The target is an RlpA-like protein double-psi beta-barrel domain-containing protein from Agaricomycetes.

Target sequence: MHLLTTLISLSFAYGMTSASLVGDATFFNPALGACGQVNGDNDLIVALSLDQFGTGSNCGRSIVANFQGASVVATVVDKCVGCASSDIDLSPAAFSQLASTDLGRIHGVSWDFI

Starting antibody Fv, with its heavy (H:) and light (L:) chains each numbered sequentially: VH: QVQLQESGPGLVKPSETLSLTCTVSGFSVTSADNHWVRQAPGKGLEWLGVILPVGYPLYNTPFTSRLTISVDTSKNQFSLKLSSVTAADTAVYYCARTTPSGDAHWGQGTLVTVSS VL: EIVLTQSPDFQSVTPKEKVTITCRASQSVGSVLHWYQQKPDQSPKLLIKHATTLVSGIPSRFSGSGSGTDFTLTINSLEAEDAATYYCQQSYRVPLTFGQGTKLEIK

Predicted complex (target, then binder):
């Protein structure tokens, strides 16, 4: 049981409950990202679409992603050129908290900035 | 088999723009991180910036206002433009490529002298 | 900015001796630290990637160790061709930085 996860979930219920974005989630093997830092497969991180990444203003922000009762908090570290506007590209560690990496791509993932 | 080759003018006047091109052979320019690094005579190595495979540049802080790194996929090249140069920009300029596996390939370097 | 400090700045060494060069980072870089060799009028050549991994084609007398902030390059049984300047370099965080260099000469 992760106390930090519980506190983050409660905070999102009050502060971040505007309309969630819905899109696909995929995973990638991180390296040097557009936010200027190296990450690895075991970090909880996300790459965002060109629309959501913007000029890098979202670097270092966290998102919460939900899929069929599972959730993960991930930090924005990179930009995903192949992503549609509401798609996210997760590290393997972050993706695996939502679904098996054998799936490759999952649909109907809801997410929001926190 | 992998080769990087810098090209461009070796002499640039103060206040003008230094412009260099790196031609990549053996691999697609978009398959790796592409860097510019310089070395002033008798000095150490100074990293200038990188352009990531997705076409996103990252610059060393002192250069953010004067440096542009870009890619031309049709020619398999990436380029450097450094505006408003002074004598302090005199250096050997290297292009370099780093792969996801951590390997690195460097050009031979080209000396650029900033002088009236 | 992550500052890399090498030691020593200069060393004159007899062939076949063991050489150690250290690199200390001002903050942790994990294992994302690399070692380069540069001979006069040549471009840098990667020797060791990710602190400990020997690059293909580099002689096995070269090795690297360390993680976090403290790293070592070792040359076991120095060869005359190893006379060069050696740089550590971190690529963990932008801006990428190099150490100031260690010049090795052969007696």
């Amino acid at each position: 049981m992760h106390l930090l996860t519980t506190l983050i979930s409660l905070s999102f219920a009050y502060g971040m409950t505007s309309a969630s974005l819905v899109g696909d989630a995929t995973f990638f093997n991180p390296a040097l990202g557009a936010c200027g830092q190296v990450n690895g497969d075991n970090d909880l991180i996300v790459a965002l679409s060109l629309d959501q990444f913007g000029t890098g203003s979202n670097c270092g922000r966290s998102i919460v992603a939900n899929f069929q009762g599972a959730s993960v908090v991930a930090t924005v570290v990179d930009k995903c050129v192949g992503c549609a506007s509401s798609d996210i590209d997760l590290s393997p560690a972050a993706f695996s908290q939502l679904a098996s990496t054998d799936l490759g791509r999952i649909h109907g993932v809801s997410w929001d900035f926190i | 088999q992998v080769q990087l080759q810098e090209s461009g003018p070796g002499l640039v006047k103060p206040s003008e723009t230094l412009s260099l091109t790196c031609t990549v052979s053996g691999f697609s320019v978009t398959s790796a991180d592409n860097h510019w690094v310089r070395q002033a005579p008798g000095k150490g190595l100074e990293w200038l910036g990188v352009i990531l495979p997705v076409g996103y540049p990252l610059y060393n802080t002192p250069f953010t206002s004067r440096l542009t790194i870009s890619v031309d996929t049709s020619k398999n090249q990436f380029s450097l433009k450094l505006s408003s140069v002074t004598a302090a920009d005199t250096a050997v300029y290297y292009c370099a490529r780093t792969t996801p596996s951590g390997d690195a390939h460097w050009g031979q370097g080209t000396l650029v002298t900033v002088s009236s | 900015e992550i500052v890399l400090t090498q030691s020593p700045d200069f060393q004159s060494v007899t062939p076949k001796e063991k050489v150690t060069i250290t690199c200390r980072a001002s903050q942790s870089v994990g294992s994302v630290l690399h070692w380069y060799q540069q001979k006069p009028d040549q471009s840098p050549k990667l020797l060791i990637k990710h602190a400990t991994t020997l690059v293909s084609g580099i002689p096995s007398r070269f090795s690297g160790s360390g993680s976090g902030t403290d790293f070592t390059l070792t040359i076991n049984s120095l060869e005359a061709e190893d006379a060069a300047t050696y740089y550590c370099q971190q690529s963990y965080r932008v801006p990428l930085t190099f150490g100031q260099g260690t010049k090795l000469e052969i007696k």

All structures and effects on binding described here are computed, and none has been measured in an experiment.

What happens with H:Leu52→Phe, in CDR-H2? The candidate underperforms the starting design in silico by a wide margin. The leucine rests against the target's Leu32, Gly33 and Ala34, whereas the phenylalanine version has no reliably predicted placement. A rigid aromatic ring may be too bulky to lie so close to this target loop.

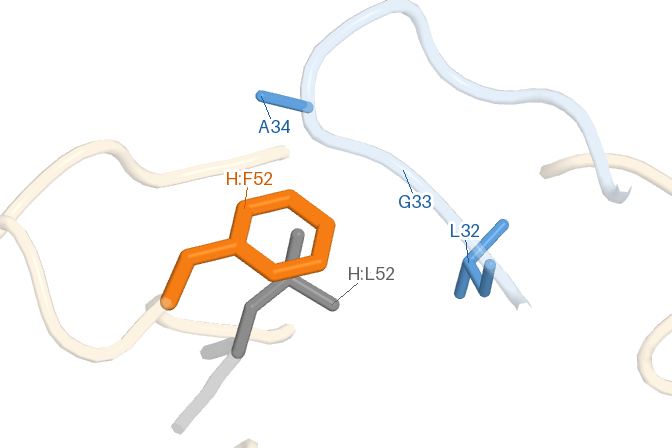
H:Leu52→Phe beside target Leu32, Gly33 and Ala34, with the old side chain in gray, the new one in orange and target residues in blue. Dashes in these pictures mark polar contacts in a single prediction; the text counts only contacts that most of the models share.

How does H:Val54→Ser, in the same CDR, fare? It is computed to be about neutral, so the starting design remains the current lead. Valine sits against target Val81, while the smaller, polar serine only grazes Val81 and Lys79. The valine's hydrophobic contact therefore seems to contribute little.

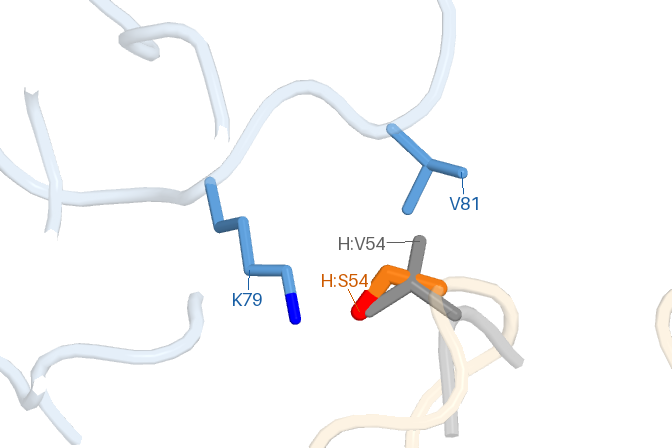
H:Val54→Ser with target Lys79 and Val81.

What does H:Leu58→Asp do, farther along CDR-H2? This change is computed to be strongly unfavorable. Leucine lightly brushes target Gly33, Ala34 and Gly36, and with aspartate the modeled complex becomes uncertain. Those target residues offer no positive charge, so a carboxylate might give up water there with little in return.

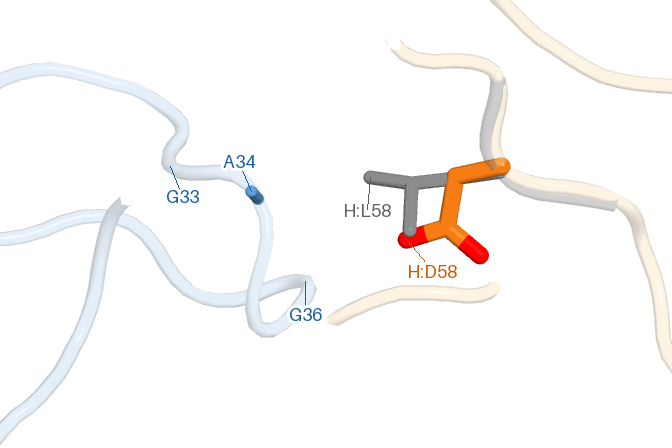
H:Leu58→Asp overlaid on the current lead's pose, near target Gly33, Ala34 and Gly36.

What follows from H:Tyr56→Glu, also in CDR-H2? In silico, the candidate greatly underperforms the current lead. Tyrosine lies against target Ala34, Lys79 and the helix residue Phe53; no dependable arrangement emerges for glutamate. An acid might look like a partner for the lysine, but it probably cannot replace the broad packing surface of the ring.

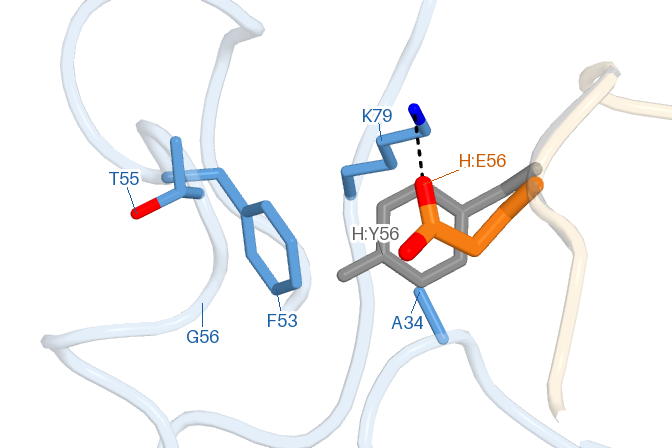
H:Tyr56→Glu among target Ala34, Phe53, Thr55, Gly56 and Lys79.

How does H:Leu58→Thr compare with the current lead? It underperforms heavily in silico. The leucine's faint contact with target Gly33, Ala34 and Gly36 gives way to a complex that cannot be modeled with confidence. Threonine is uncharged, so charge alone cannot account for the results at this position, and leucine's length and nonpolar surface may matter.

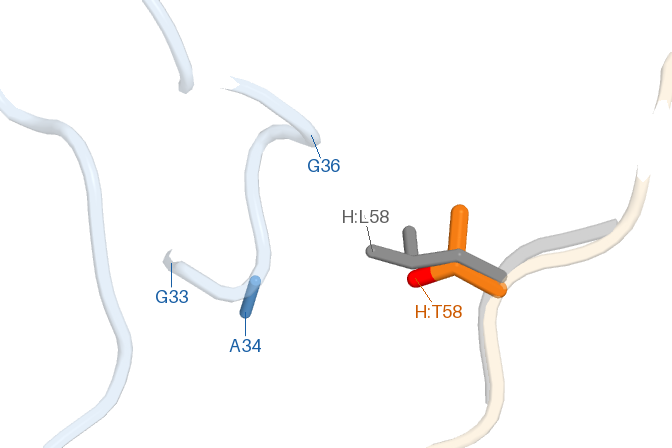
H:Leu58→Thr superimposed on the current lead's pose, with target Gly33, Ala34 and Gly36.

What is the effect of L:Arg93→Val, in CDR-L3? The change is computed to be unfavorable. Arginine forms a hydrogen bond with target Gln37, and the valine candidate's position on the target is unclear. A short hydrocarbon side chain cannot make such a bond, which plausibly explains the decline.

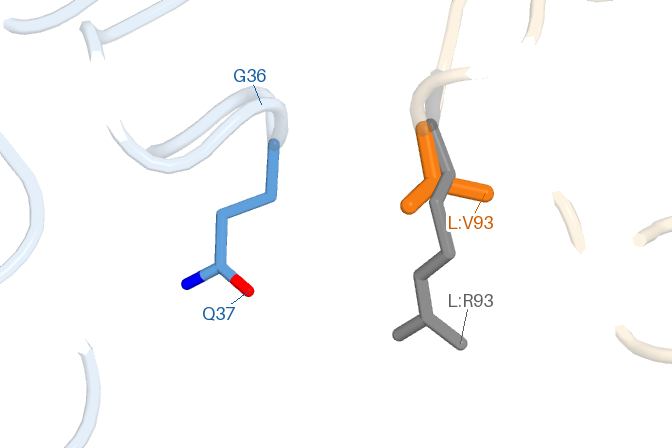
L:Arg93→Val next to target Gly36 and Gln37.

What about L:Val94→Ser, one residue along? This candidate is computed to be far less favorable than the current lead. Valine nestles against target Gly36, and the two share a hydrogen bond between their backbones. Serine could in principle keep that bond, yet it yields no trustworthy binding geometry. The branched side chain may supply packing and help hold the backbone in place.

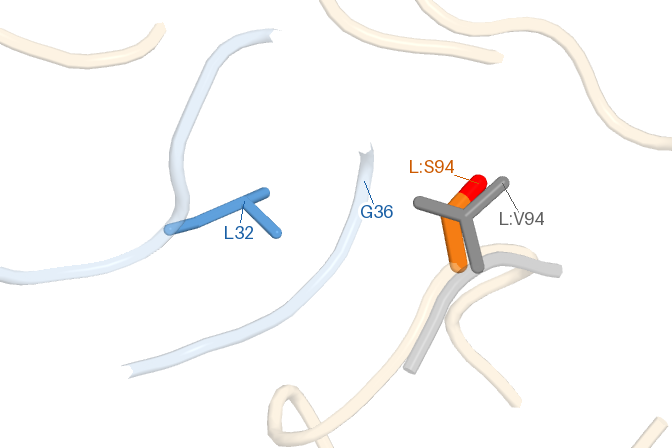
L:Val94→Ser with target Leu32 and Gly36.

How does the design respond to H:Asp33→Lys, in CDR-H1? It underperforms sharply in silico. Aspartate only just reaches target Leu32, and the lysine version cannot be placed reliably. That slight contact does not explain the result, though a longer side chain of opposite charge could disturb the antibody's own loops.

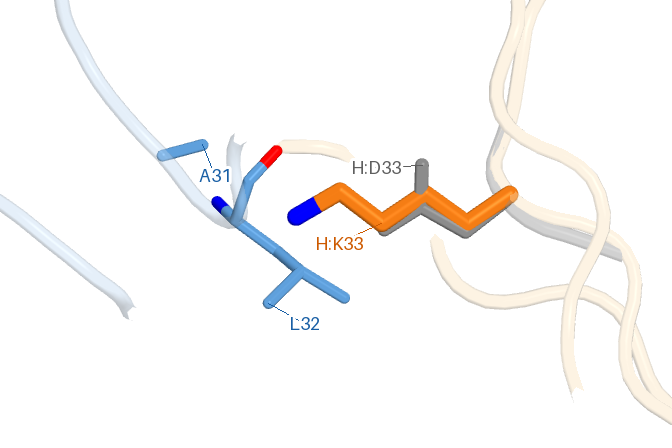
H:Asp33→Lys laid onto the current lead's pose, near target Ala31 and Leu32.

What comes of L:Tyr92→Trp, in CDR-L3? The exchange is computed to be highly unfavorable. The tyrosine's backbone is hydrogen-bonded to that of target Val38, while tryptophan leaves the predicted arrangement in doubt. Although both residues are aromatic, the larger ring system may not fit while the two backbones stay paired.

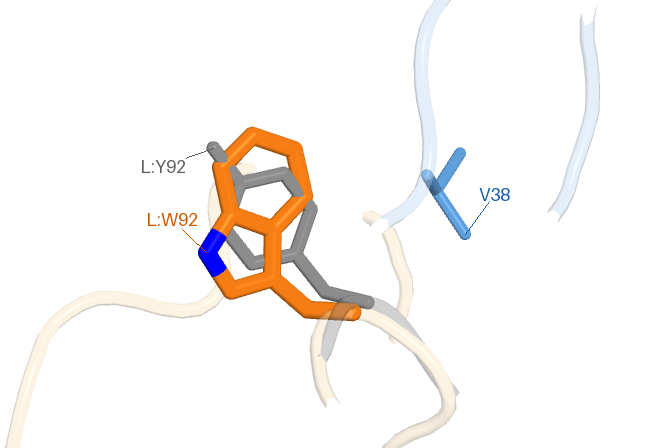
L:Tyr92→Trp beside target Val38.

Where does H:Tyr56→Lys leave the design? It falls far short of the current lead in silico. In place of the ring's packing against target Ala34, Phe53 and Lys79, there is no well-defined complex. Lysine might be repelled by Lys79, but since glutamate also does poorly here, loss of the aromatic surface is the simpler inference.

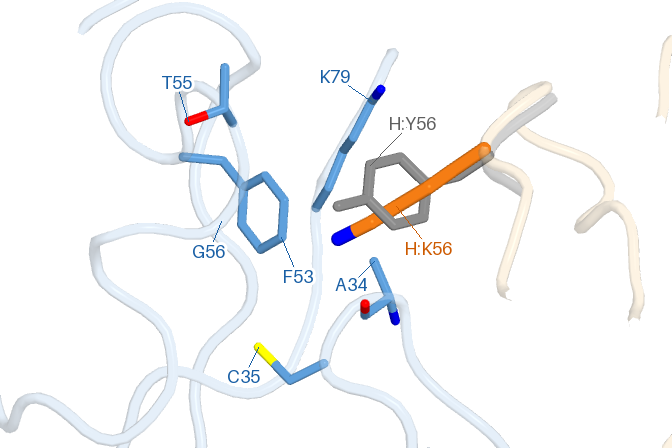
H:Tyr56→Lys overlaid on the current lead's pose, among target residues including Ala34, Phe53 and Lys79.

What happens with H:Leu58→Gly? Removing the side chain is computed to be very unfavorable. Leucine skims target Gly33, Ala34 and Gly36, and the glycine candidate has no convincing placement. Such light contacts hardly explain why aspartate, threonine and glycine all cost so much. Perhaps leucine shields the interface from water or supports neighboring antibody residues.

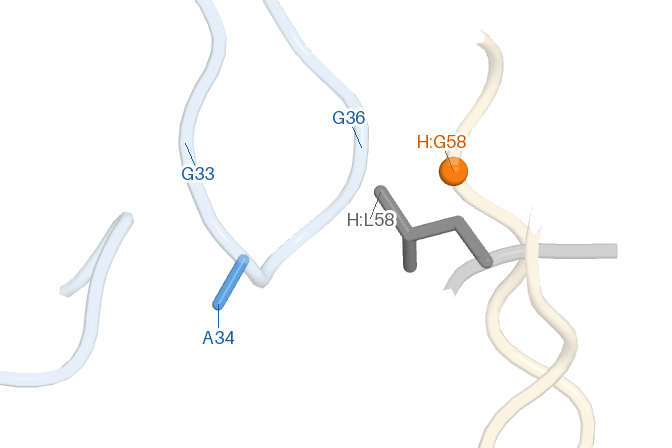
H:Leu58→Gly with target Gly33, Ala34 and Gly36.

How does L:Arg93→Asp fare? It underperforms in silico by a large margin. Arginine's hydrogen bond to target Gln37 has no clear counterpart, because the new complex is too uncertain to interpret. Aspartate may be too short to reach, and its side chain normally cannot donate a hydrogen bond. Its negative charge could be why it does worse than valine.

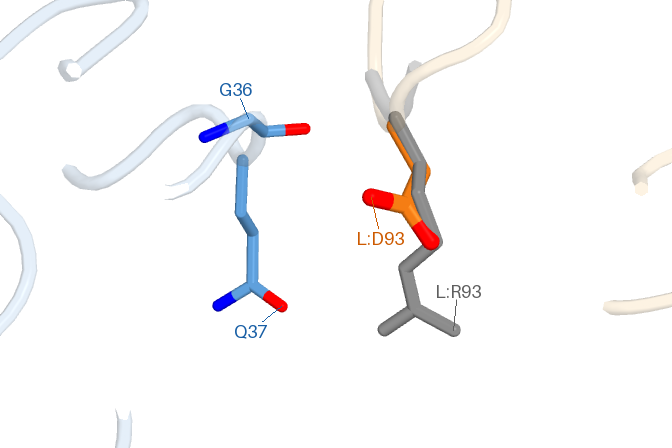
L:Arg93→Asp superimposed on the current lead's pose, beside target Gly36 and Gln37.

What does L:Gly30→Arg do, in CDR-L1? The candidate outperforms the starting design in silico and becomes the current lead. Glycine has no consistent contact with the target, whereas arginine forms a salt bridge with target Asp43. Elsewhere, H:Pro100 in CDR-H3 now settles against target Ala31. A long, positive side chain reaching an acidic loop residue is a likely source of the gain, and the added packing may help.

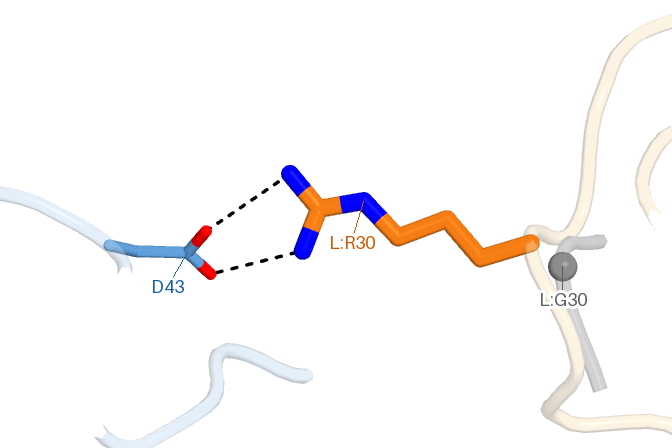
L:Gly30→Arg with target Asp43.

With L:Arg30 in place, what is the effect of H:Val54→Asp? It is computed to be favorable and is carried forward in the current lead. Like valine, aspartate lies against target Val81, but it also makes a salt bridge with target Lys79. Meanwhile, H:Leu52 loses its packing against target Ala34. Since serine at H:54 makes little difference in the starting design, the benefit probably comes from the matching charge rather than from polarity alone.

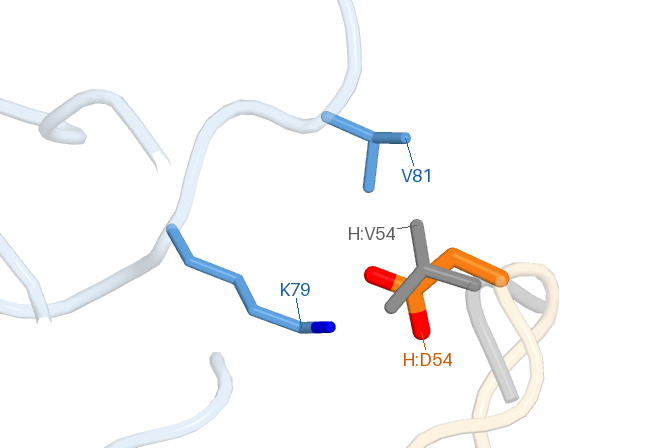
H:Val54→Asp beside target Lys79 and Val81.

How does H:Leu52→His play out in this background? The candidate greatly underperforms the current lead in silico and is set aside. Leucine still presses against target Leu32, but with histidine the binding geometry is unresolved. Taken with the phenylalanine result, this suggests that the site suits an aliphatic side chain better than a flat ring, whether polar or nonpolar.

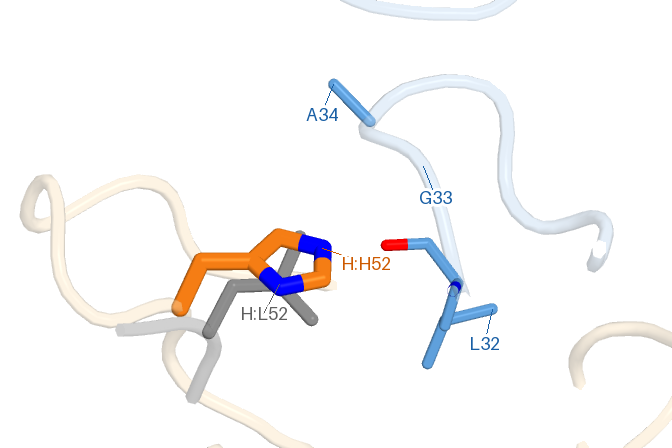
H:Leu52→His with target Leu32, Gly33 and Ala34.

What about L:Arg93→Gln? In silico it performs about level with the current lead, which keeps its arginine. Both residues form a hydrogen bond with target Gln37. Set beside the valine and aspartate candidates, this implies that reach and the ability to donate a hydrogen bond matter more here than positive charge.

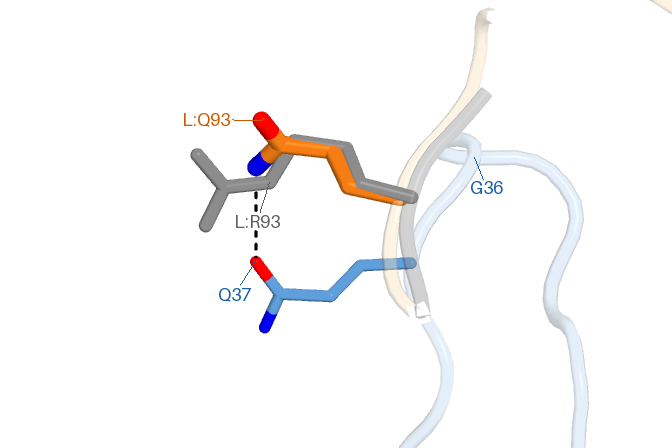
L:Arg93→Gln next to target Gly36 and Gln37.

What follows from L:Ser91→Leu, in CDR-L3? The change is computed to be favorable and joins the current lead. Serine and leucine each make only glancing contact with target Val38, so the contacts do not explain the improvement. One possibility is that leucine fills space within the antibody and steadies the loop.

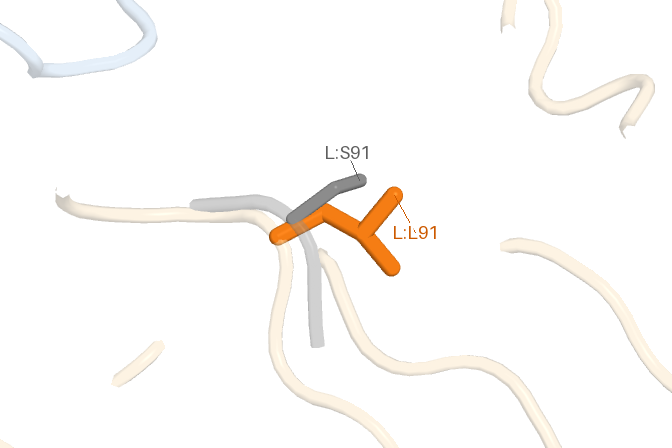
L:Ser91→Leu, with no target residue near enough to be drawn.

The best design overall combines L:Gly30→Arg, H:Val54→Asp and L:Ser91→Leu, and it far outperforms the starting design in silico, with a confidently predicted interface.

Its sequence is: VH: QVQLQESGPGLVKPSETLSLTCTVSGFSVTSADNHWVRQAPGKGLEWLGVILPDGYPLYNTPFTSRLTISVDTSKNQFSLKLSSVTAADTAVYYCARTTPSGDAHWGQGTLVTVSS VL: EIVLTQSPDFQSVTPKEKVTITCRASQSVRSVLHWYQQKPDQSPKLLIKHATTLVSGIPSRFSGSGSGTDFTLTINSLEAEDAATYYCQQLYRVPLTFGQGTKLEIK

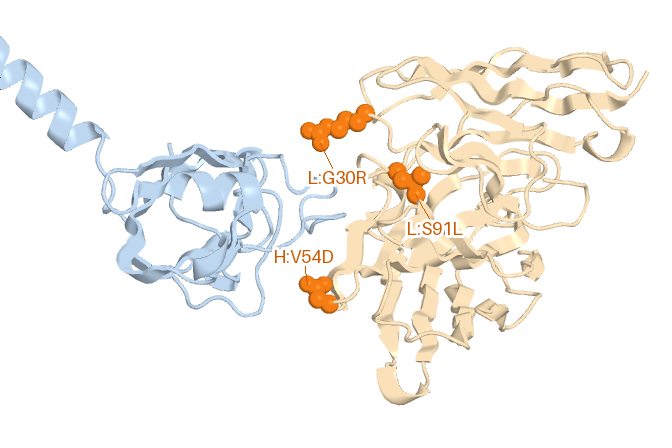
The whole final complex, with the target in pale blue, the antibody in pale orange and the side chains that differ from the start as orange spheres.

For this target, the predictions favor an interface carried mainly by CDR-H2 and CDR-L3, which meet a surface made largely of loops. In CDR-H2, they favor an aliphatic leucine at H:52 against target Leu32 and an aromatic tyrosine at H:56 against target Ala34 and Lys79. In CDR-L3, L:Tyr92 and L:Val94 combine packing with backbone hydrogen bonds to target Val38 and Gly36, respectively. Between them, L:93 suits a long hydrogen-bond donor for target Gln37, either arginine or glutamine.

Around these contacts, the predictions favor complementary charges: arginine at L:30 for target Asp43 and aspartate at H:54 for target Lys79. H:Pro100 adds packing against target Ala31. Leucine is preferred at both H:58 and L:91, even though neither makes much contact with the target.

The modeled results argue against phenylalanine or histidine at H:52, either charge in place of H:Tyr56, smaller or polar replacements for H:Leu58, and lysine at H:33. In the light chain, they argue against tryptophan at L:92, short side chains such as valine or aspartate at L:93, and serine at L:94. A residue that only brushes the target, or bonds to it through the backbone, can still have a side chain that matters greatly to predicted binding.